# Reading an antibody interface with a tetratricopeptide repeat protein

The target is a tetratricopeptide repeat protein from Actinomycetes: MDSYDAFRKAEELLDSRYPRDAVRVVRRVLDEEPGNAAAWELLGRAHFAAAQLKPAEDAFRRLIELEPTSGWAHTALGLALDRQSRPDEAATMHRLATAMGESPRDTTRVDLVEHDHRD

The starting binder is an antibody Fv: VH: QVQLVQSGAEVKKPGSSVKVSCKASGYTFTKYSMNWVRQAPGQGLEYLGIILSIYDVINYNEKFKGRVTITADKSTSTAYMELSSLRSEDTAVYYCARDAPRRKSKDYDFAVWGQGTMVTVSS VL: DVVMTQSPLSLPVTLGQPASISCRSSQSLLDLDGKSSLYWFQQRPGQSPRRLIYQASNRASGVPDRFSGSGSGTDFTLKISRVEAEDVGVYYCMQALQFPDTFGQGTKLEIK

Predicted structure:
């Protein structure tokens, strides 16, 4: 299974409530593509959904290293910190996200981009 | 139209097993998760587990792990839930309900429910 | 597991009057896309549950606009602006942020 297929499988597993399986699959992508920001986001999402909050935090911090102006990544880190009862640190991340334009007033959200096909 | 049709009511003795079927139509069975939920008489809803048959992945509520087995037959678009070592407190209506991928959800999480299967465990 | 607590558990309502049902979660239901993973179901007597509200505030297809959901984080409310006879039944909130999905205890709505 190549990295593209693995990434798609991990997305489907996460969307269908199989976050631990998604973690295992997306790690294979990161083994081959450690600079893949979309895969770090997906890993963080999978860990968050599995209630594995410290690993989720670590993945989102790595994502911020790769995409330092991503408002979404700062929001995600803030939410992981909130769930860990670290409100002062979370508030800092939420303020940074707001400064970067993350204020989802509409119902759309940052998608993982599916550049390869649209059904 | 999407439909979930469950097997008929069952009366069972304690210590036996029951297997409830849920036949799906009107959609691509393997691409959507199937949930199982139960409701004891006069009580609330309780989640049992979920299957996604395209990848043969199953997740069980830990409360029932070891007693519940969830399977699917792709050729007949039918999901199954089997509960073993039955006790009187397992008397309930058992439901299947279709799930959908969350990222593009419009109306899909538990949007379609089966009609329910009454399982009575009497000593 | 995430604990969902509903109040009231019994709700007698005069026909035509508003009704309000509260649901509280033991942890935030806010997902990473800014949506609350909170759902409302209606179960009429002798019927399967029916989804009313998804993601805290969105009405499912075919649900009358007298039903509305609100709230975020840990505190959520289902409102019926004018109760009709067909609204009799049990109402459940459910979270789907963290497996396993968990339900509130249910609120039995009756016409008094």
């Amino acid at each position: 299974m190549d990295s593209y297929d693995a990434f798609r499988k991990a997305e489907e597993l996460l969307d269908s409530r199989y976050p631990r399986d998604a973690v295992r699959v997306v790690r294979r992508v990161l083994d081959e593509e450690p600079g893949n920001a979309a895969a770090w986001e997906l890993l963080g999402r999978a860990h968050f959904a599995a209630a594995q909050l410290k690993p989720a935090e670590d993945a989102f911090r790595r994502l911020i290293e790769l995409e330092p102006t991503s408002g979404w990544a700062h929001t995600a880190l803030g939410l992981a910190l909130d769930r860990q009862s670290r409100p002062d640190e979370a508030a800092t991340m939420h303020r940074l996200a707001t400064a970067m334009g993350e204020s989802p007033r509409d119902t759309t959200r940052v998608d993982l981009v599916e550049h390869d096909h649209r059904d | 139209q999407v439909q979930l049709v469950q097997s008929g009511a069952e009366v069972k003795k304690p210590g036996s097993s029951v297997k409830v079927s849920c036949k799906a139509s009107g959609y691509t069975f393997t691409k959507y998760s199937m949930n199982w939920v139960r409701q004891a008489p006069g009580q609330g809803l309780e989640y049992l587990g979920i299957i996604l048959s395209i990848y043969d992945v199953i997740n069980y509520n830990e409360k029932f792990k070891g007693r519940v087995t969830i399977t699917a037959d792709k050729s007949t678009s039918t999901a199954y839930m089997e509960l073993s070592s039955l006790r009187s407190e397992d008397t309930a209506v058992y439901y299947c309900a279709r799930d959908a991928p969350r990222r593009k959800s419009k109306d899909y999480d538990f949007a379609v429910w089966g009609q329910g299967t009454m399982v009575t465990v009497s000593s | 597991d995430v604990v969902m607590t509903q109040s009231p558990l019994s709700l007698p309502v005069t026909l035509g009057q508003p009704a309000s049902i509260s649901c509280r979660s033991s942890q935030s239901l806010l997902d990473l896309d800014g949506k609350s993973s909170l759902y409302w179901f209606q179960q009429r007597p002798g019927q399967s549950p029916r989804r009313l509200i998804y993601q805290a505030s969105n009405r499912a297809s075919g649900v009358p606009d007298r039903f509305s959901g609100s709230g975020s984080g840990t505190d959520f409310t289902l409102k019926i602006s004018r109760v009709e006879a067909e609204d009799v039944g049990v109402y459940y909130c459910m979270q789907a942020l963290q497996f396993p999905d968990t339900f509130g205890q249910g609120t039995k709505l009756e016409i008094k």

The site spans a target loop and nearby helices. In the loop, Arg17 forms salt bridges with VH Asp99 and VL Asp101, while Tyr18 lies against CDR-H2. On the helices, Arg45, Phe48, Phe60, Ala76 and Leu79 surround VL Leu32.

Every structure and binding outcome here is a computer prediction, not a measurement. Binder residues are labelled VH or VL, unlabelled residues are the target's, and numbering runs sequentially along each chain. Each round is compared with the parent, the best design so far, and mutations carry forward only where stated.

## Around the Arg17 loop and Glu12

Q: Should we expect serine in place of VH Arg103, with aspartate in place of VL Ala96, to boost binding?

A: No, expect about the same binding. CDR-H3 gives up its salt bridges to Asp15 and Glu114, and the new CDR-L3 aspartate only grazes Arg17. The pose shifts and VL Leu30 meets Arg105, which may compensate.

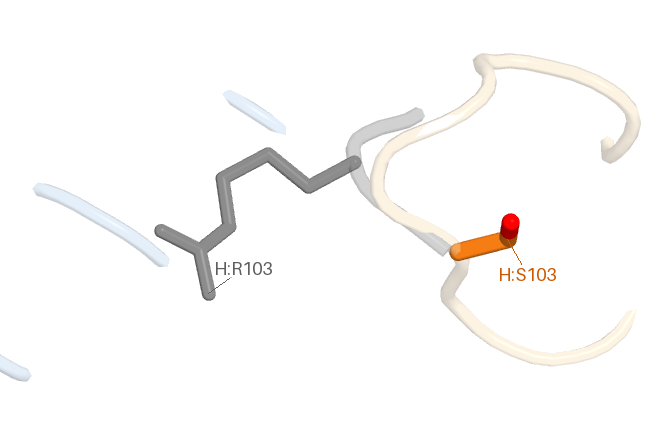
Serine (orange) in place of VH Arg103 (gray, old binder overlaid on the new pose), with no target residue, blue in other close-ups, near enough to draw. In every panel, a dashed line is a polar contact in that particular model; the text follows the consensus of the predictions, so the two can differ.

Q: Does isoleucine in place of VH Asn59, with glutamine in place of VL Asp101, give the target a stronger partner?

A: No, a far weaker one is predicted. In the parent, the asparagine rests on Tyr18 and the aspartate pairs with Arg17. Glutamine cannot supply that charge, but the variant's placement is too uncertain to show what happens.

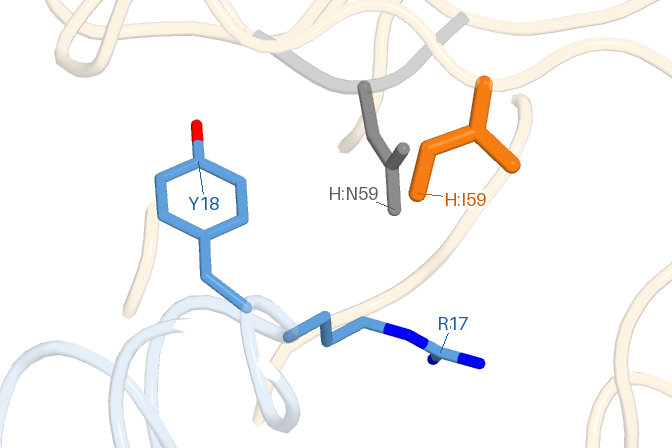
Isoleucine in place of VH Asn59, with Arg17 and Tyr18.

Q: Is threonine in place of VH Lys31, with lysine in place of VH Ile54, a favorable change?

A: Yes, it is predicted to be favorable, and this becomes the parent. Neither old residue holds a steady contact. In a shifted pose, the new CDR-H2 lysine forms a salt bridge with Glu12, which the CDR-H1 threonine just brushes. Charge pairing plausibly helps, though neither mutation is tested alone.

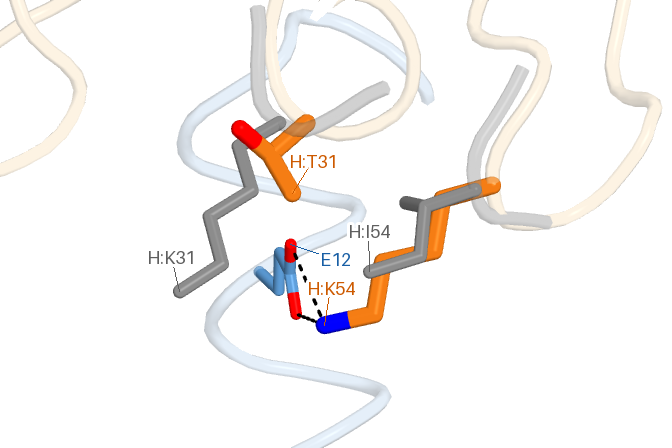
Lysine in place of VH Ile54 and threonine in place of VH Lys31, with Glu12.

## CDR-L3 and the residues facing Tyr18

Q: Would leucine in place of VL Phe99 improve on the parent?

A: Yes, the prediction is an improvement, and the leucine carries forward. It only skims Arg17, where phenylalanine has no lasting contact. Meanwhile, VH Arg102 gains a backbone hydrogen bond with Asp15 and settles against Arg17 despite their like charges, suggesting an indirect benefit from the smaller side chain.

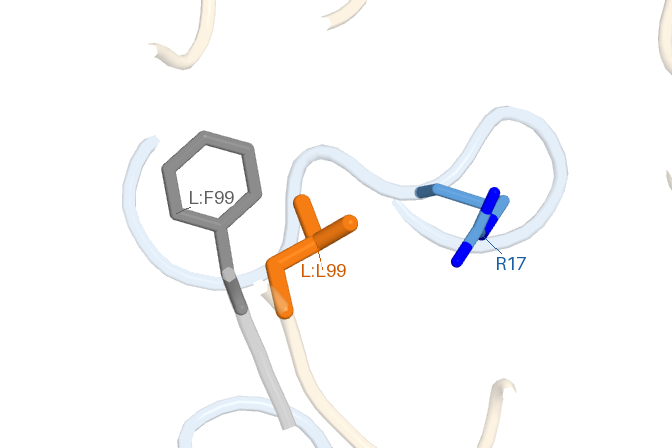
Leucine in place of VL Phe99, with Arg17.

Q: Is tryptophan in place of VL Gln98 positive, negative or null for affinity?

A: Null, by prediction. Glutamine's hydrogen bond to Arg83 gives way to one with the Phe48 backbone, and the ring lies against Ala49 and Ala51. It looks like an even trade.

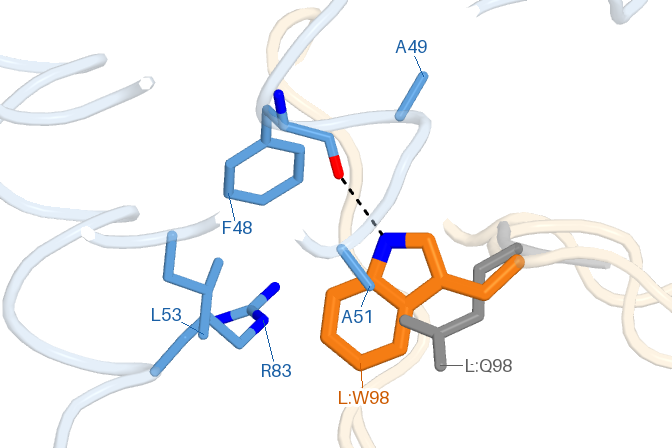
Tryptophan in place of VL Gln98, with Phe48, Ala49, Ala51 and Arg83.

Q: Should arginine in place of VH Leu52, with tyrosine in place of VL Gln98, boost binding?

A: No, expect a decline. Arginine keeps the Tyr18 contacts and hydrogen-bonds to Ser16, while tyrosine trades the Arg83 bond for packing against Ala49 and Ala51. The cost may lie nearby, where VH Ser33 loses its hydrogen bond to Ser16 and VH Ile50 stops packing against Tyr18.

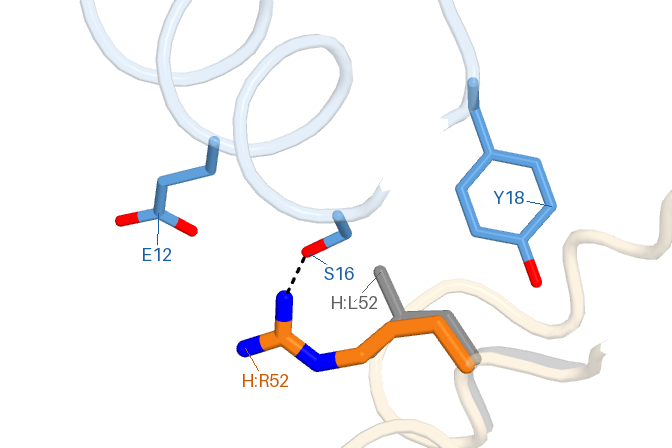
Arginine in place of VH Leu52, with Glu12, Ser16 and Tyr18.

Q: Does asparagine in place of VH Ser33, with glycine in place of VL Leu99, make a stronger partner?

A: No, it is modelled as weaker. The CDR-H1 asparagine keeps the bond to the Ser16 backbone and adds one to Tyr18, but glycine loses leucine's light touch on Arg17. VH Ile50 also loses its Arg17 packing and its backbone bond to Tyr18, perhaps outweighing the gain.

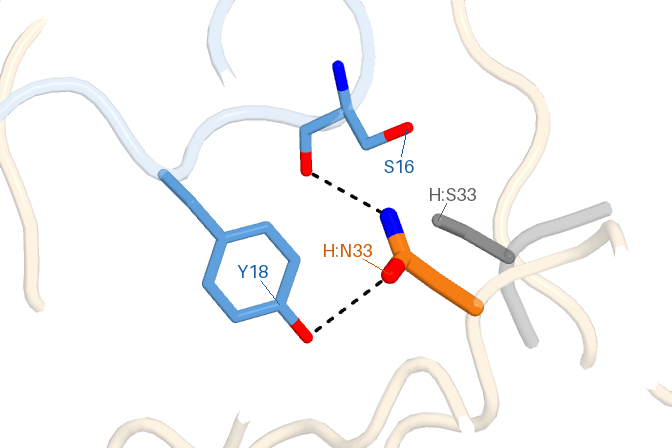
Asparagine in place of VH Ser33, with Ser16 and Tyr18.

## The light chain against the helices

Q: Is tryptophan in place of VL Asp33, with tyrosine in place of VL Leu99, favorable?

A: No, the prediction is unfavorable. CDR-L1 exchanges a salt bridge with Arg45 for ring packing against Arg45 and Trp72, and the tyrosine finds no stable contact. Either the lost charge or the return of an aromatic ring at VL position 99 could be responsible.

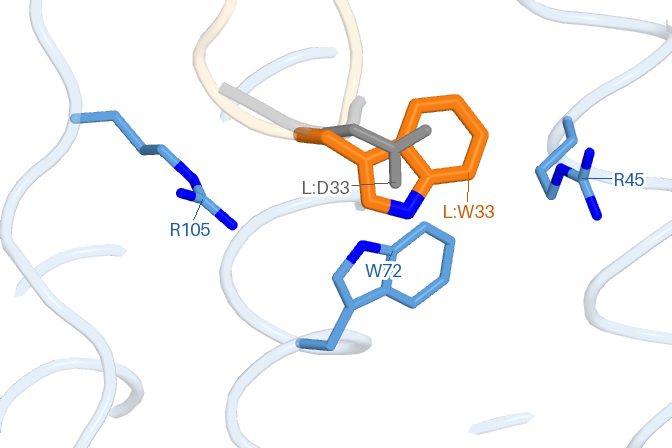
Tryptophan in place of VL Asp33, with Arg45, Trp72 and Arg105.

Q: Would leucine in place of VH Ile51, with lysine in place of VL Leu97, improve the design?

A: No, it is a predicted setback. The VH backbone bond to Tyr18 survives. Lysine, replacing a leucine with only faint contacts, reaches Phe48 but brings positive charge near Arg83. Repulsion may explain why VL Gln98 loses its bond to that arginine.

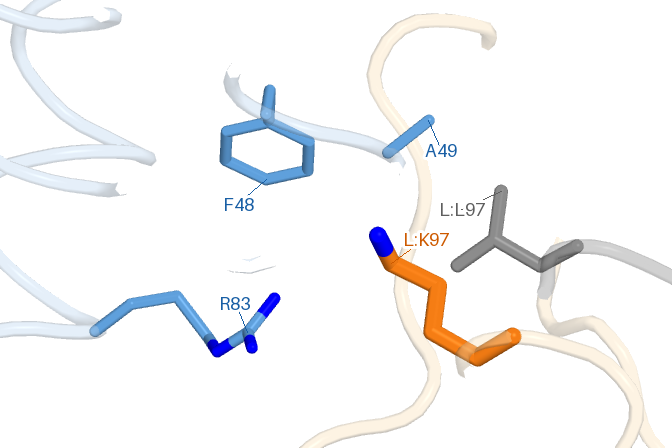
Lysine in place of VL Leu97, with Phe48, Ala49 and Arg83.

Q: How does tyrosine in place of VL Leu32, with tryptophan in place of VL Asp101, rate for affinity?

A: Strongly negative, by prediction. The pose shifts, and tyrosine engages Arg45 and Trp72 without leucine's hydrophobic contacts to Phe48, Phe60, Ala76 and Leu79. Tryptophan leans on Arg17 but cannot replace the salt bridge, so both ends of the site are disturbed.

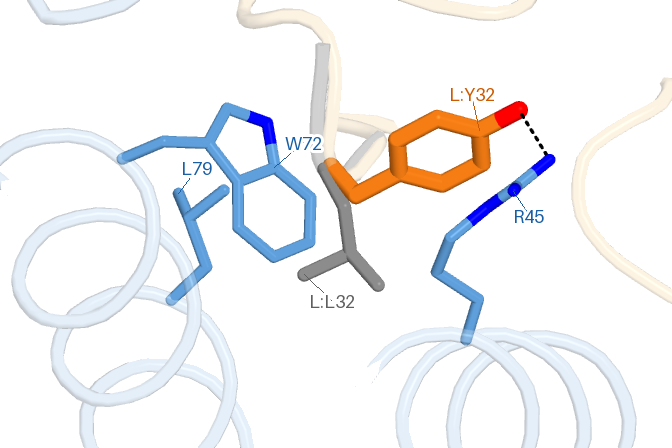
Tyrosine in place of VL Leu32, with Arg45, Trp72 and Leu79, and the old binder overlaid on the new pose.

## CDR-H3 and the other loops around Arg17

Q: Can we expect a boost from tyrosine in place of VH Pro101 and leucine in place of VH Arg103?

A: No, expect binding to decline. Proline's slight contact with Asp15 and arginine's salt bridges to Glu11 and Asp15 disappear, and neither replacement engages the target. VH Arg102 also loses its backbone bond to Asp15. Since the first round tolerates losing VH Arg103, charge may not be the whole explanation.

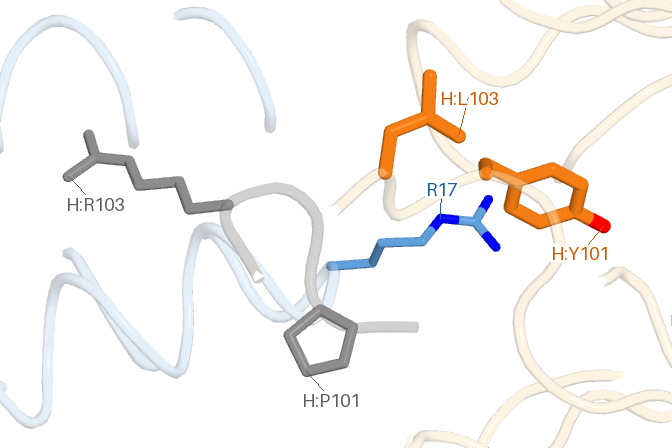
Leucine in place of VH Arg103 and tyrosine in place of VH Pro101, with Arg17, and the old binder overlaid on the new pose.

Q: Does lysine in place of VH Asp99, with tyrosine in place of VL Leu32, offer a stronger partner?

A: No, the computed partner is far weaker. A salt bridge to Arg17 becomes a meeting of positive charges, and the pose shifts. Tyrosine again misses Phe60, Ala76 and Leu79. Both mutations plausibly hurt, but their shares cannot be separated.

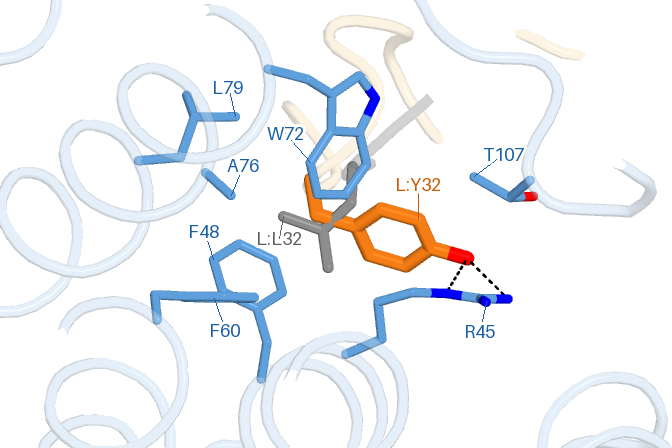
Tyrosine in place of VL Leu32, with Arg45, Phe48, Phe60, Trp72, Ala76 and Leu79.

Q: Is valine in place of VH Leu52 favorable for binding?

A: No, it is predicted to be unfavorable. Valine still contacts Tyr18 and also touches Ser16, but hydrogen bonds from VH Ser33 to Ser16 and VH Ile51 to Tyr18 disappear. Taken with the arginine variant, this suggests that leucine's shape helps seat its neighbors.

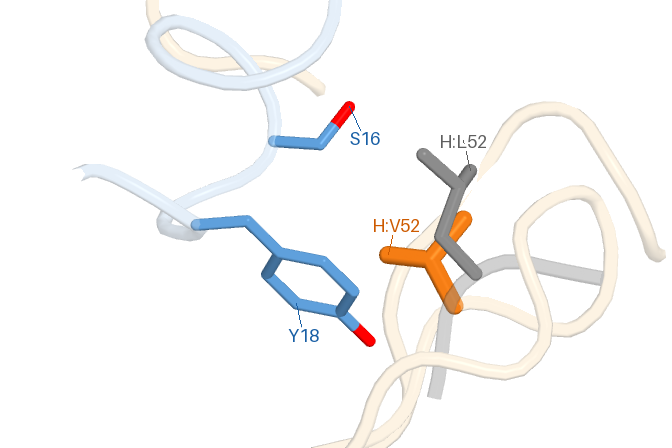
Valine in place of VH Leu52, with Ser16 and Tyr18.

Q: Would glutamate in place of VL Ala96, with tyrosine in place of VL Asp101, be an improvement?

A: No, a setback is predicted. Glutamate forms a salt bridge with Arg17, which alanine hardly reaches, while tyrosine replaces the original bridge with packing. The acid's position may matter as well as its charge, or the ring may fit poorly.

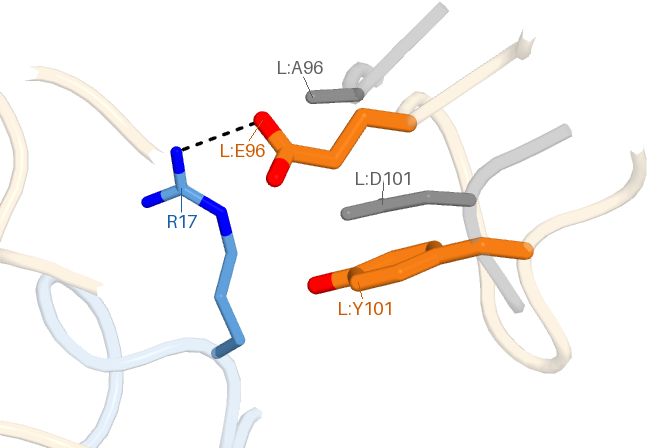
Tyrosine in place of VL Asp101 and glutamate in place of VL Ala96, with Arg17.

## Beside Leu79 and Tyr18

Q: How does leucine in place of VL Gly34, with valine in place of VL Leu99, rate for affinity?

A: Most likely null, according to the prediction. Where glycine skims Arg105, the CDR-L1 leucine rests on Thr75 and Leu79 in a shifted pose. Valine keeps the faint Arg17 contact. The added packing brings no evident benefit.

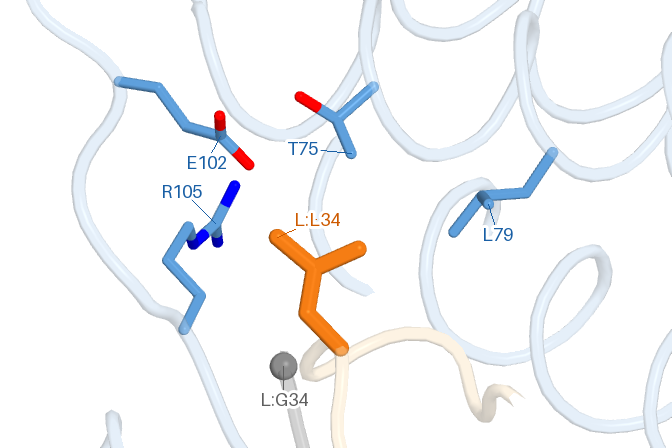
Leucine in place of VL Gly34, with Thr75, Leu79, Glu102 and Arg105.

Q: Should leucine in place of VH Val57, with isoleucine in place of VL Leu97, boost binding?

A: Yes, a boost is predicted, and both mutations are kept. The CDR-H2 leucine retains the Tyr18 contacts and exchanges Leu13 for Asp21 as a packing partner. Isoleucine, like its predecessor, makes only glancing contacts, while VL Gln98 regains Ala51. These small changes do not clearly explain the gain.

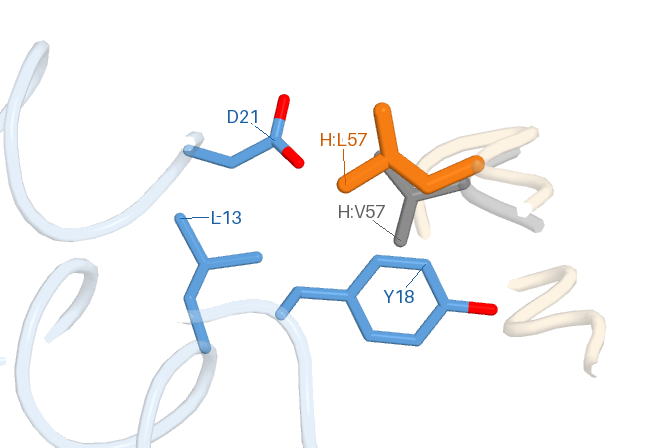
Leucine in place of VH Val57, with Leu13, Tyr18 and Asp21.

## The whole interface

The best design combines VH Thr31, VH Lys54, VH Leu57, VL Ile97 and VL Leu99, and its predicted binding ranks far above the start's.

Its sequence is: VH: QVQLVQSGAEVKKPGSSVKVSCKASGYTFTTYSMNWVRQAPGQGLEYLGIILSKYDLINYNEKFKGRVTITADKSTSTAYMELSSLRSEDTAVYYCARDAPRRKSKDYDFAVWGQGTMVTVSS VL: DVVMTQSPLSLPVTLGQPASISCRSSQSLLDLDGKSSLYWFQQRPGQSPRRLIYQASNRASGVPDRFSGSGSGTDFTLKISRVEAEDVGVYYCMQAIQLPDTFGQGTKLEIK

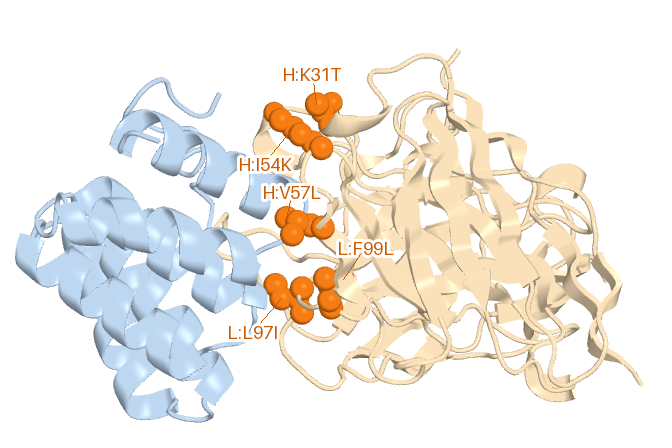
The final complex, with the target pale blue, the binder pale orange and side chains that differ from the start as orange spheres.

The predictions favor acids facing Arg17, supplied by VH Asp99, VH Asp109 and VL Asp101. Around Tyr18 they favor CDR-H2 backbone hydrogen bonds supported by aliphatic side chains, notably VH Leu52. Positive charges suit the acidic patch, with VH Lys54 meeting Glu12 and VH Arg103 meeting Glu11 and Asp15. On the light chain, VL Leu32 fits the hydrophobic patch between the helices, and VL position 99 appears to prefer a medium aliphatic residue. VL position 98 accepts glutamine or tryptophan.

The predictions argue against removing the acids at VH position 99 or VL position 101, putting tyrosine at VL position 32, or placing lysine beside Arg83, although each warning comes from paired mutations. They also discourage trading an established salt bridge for a bulky ring simply because it adds packing.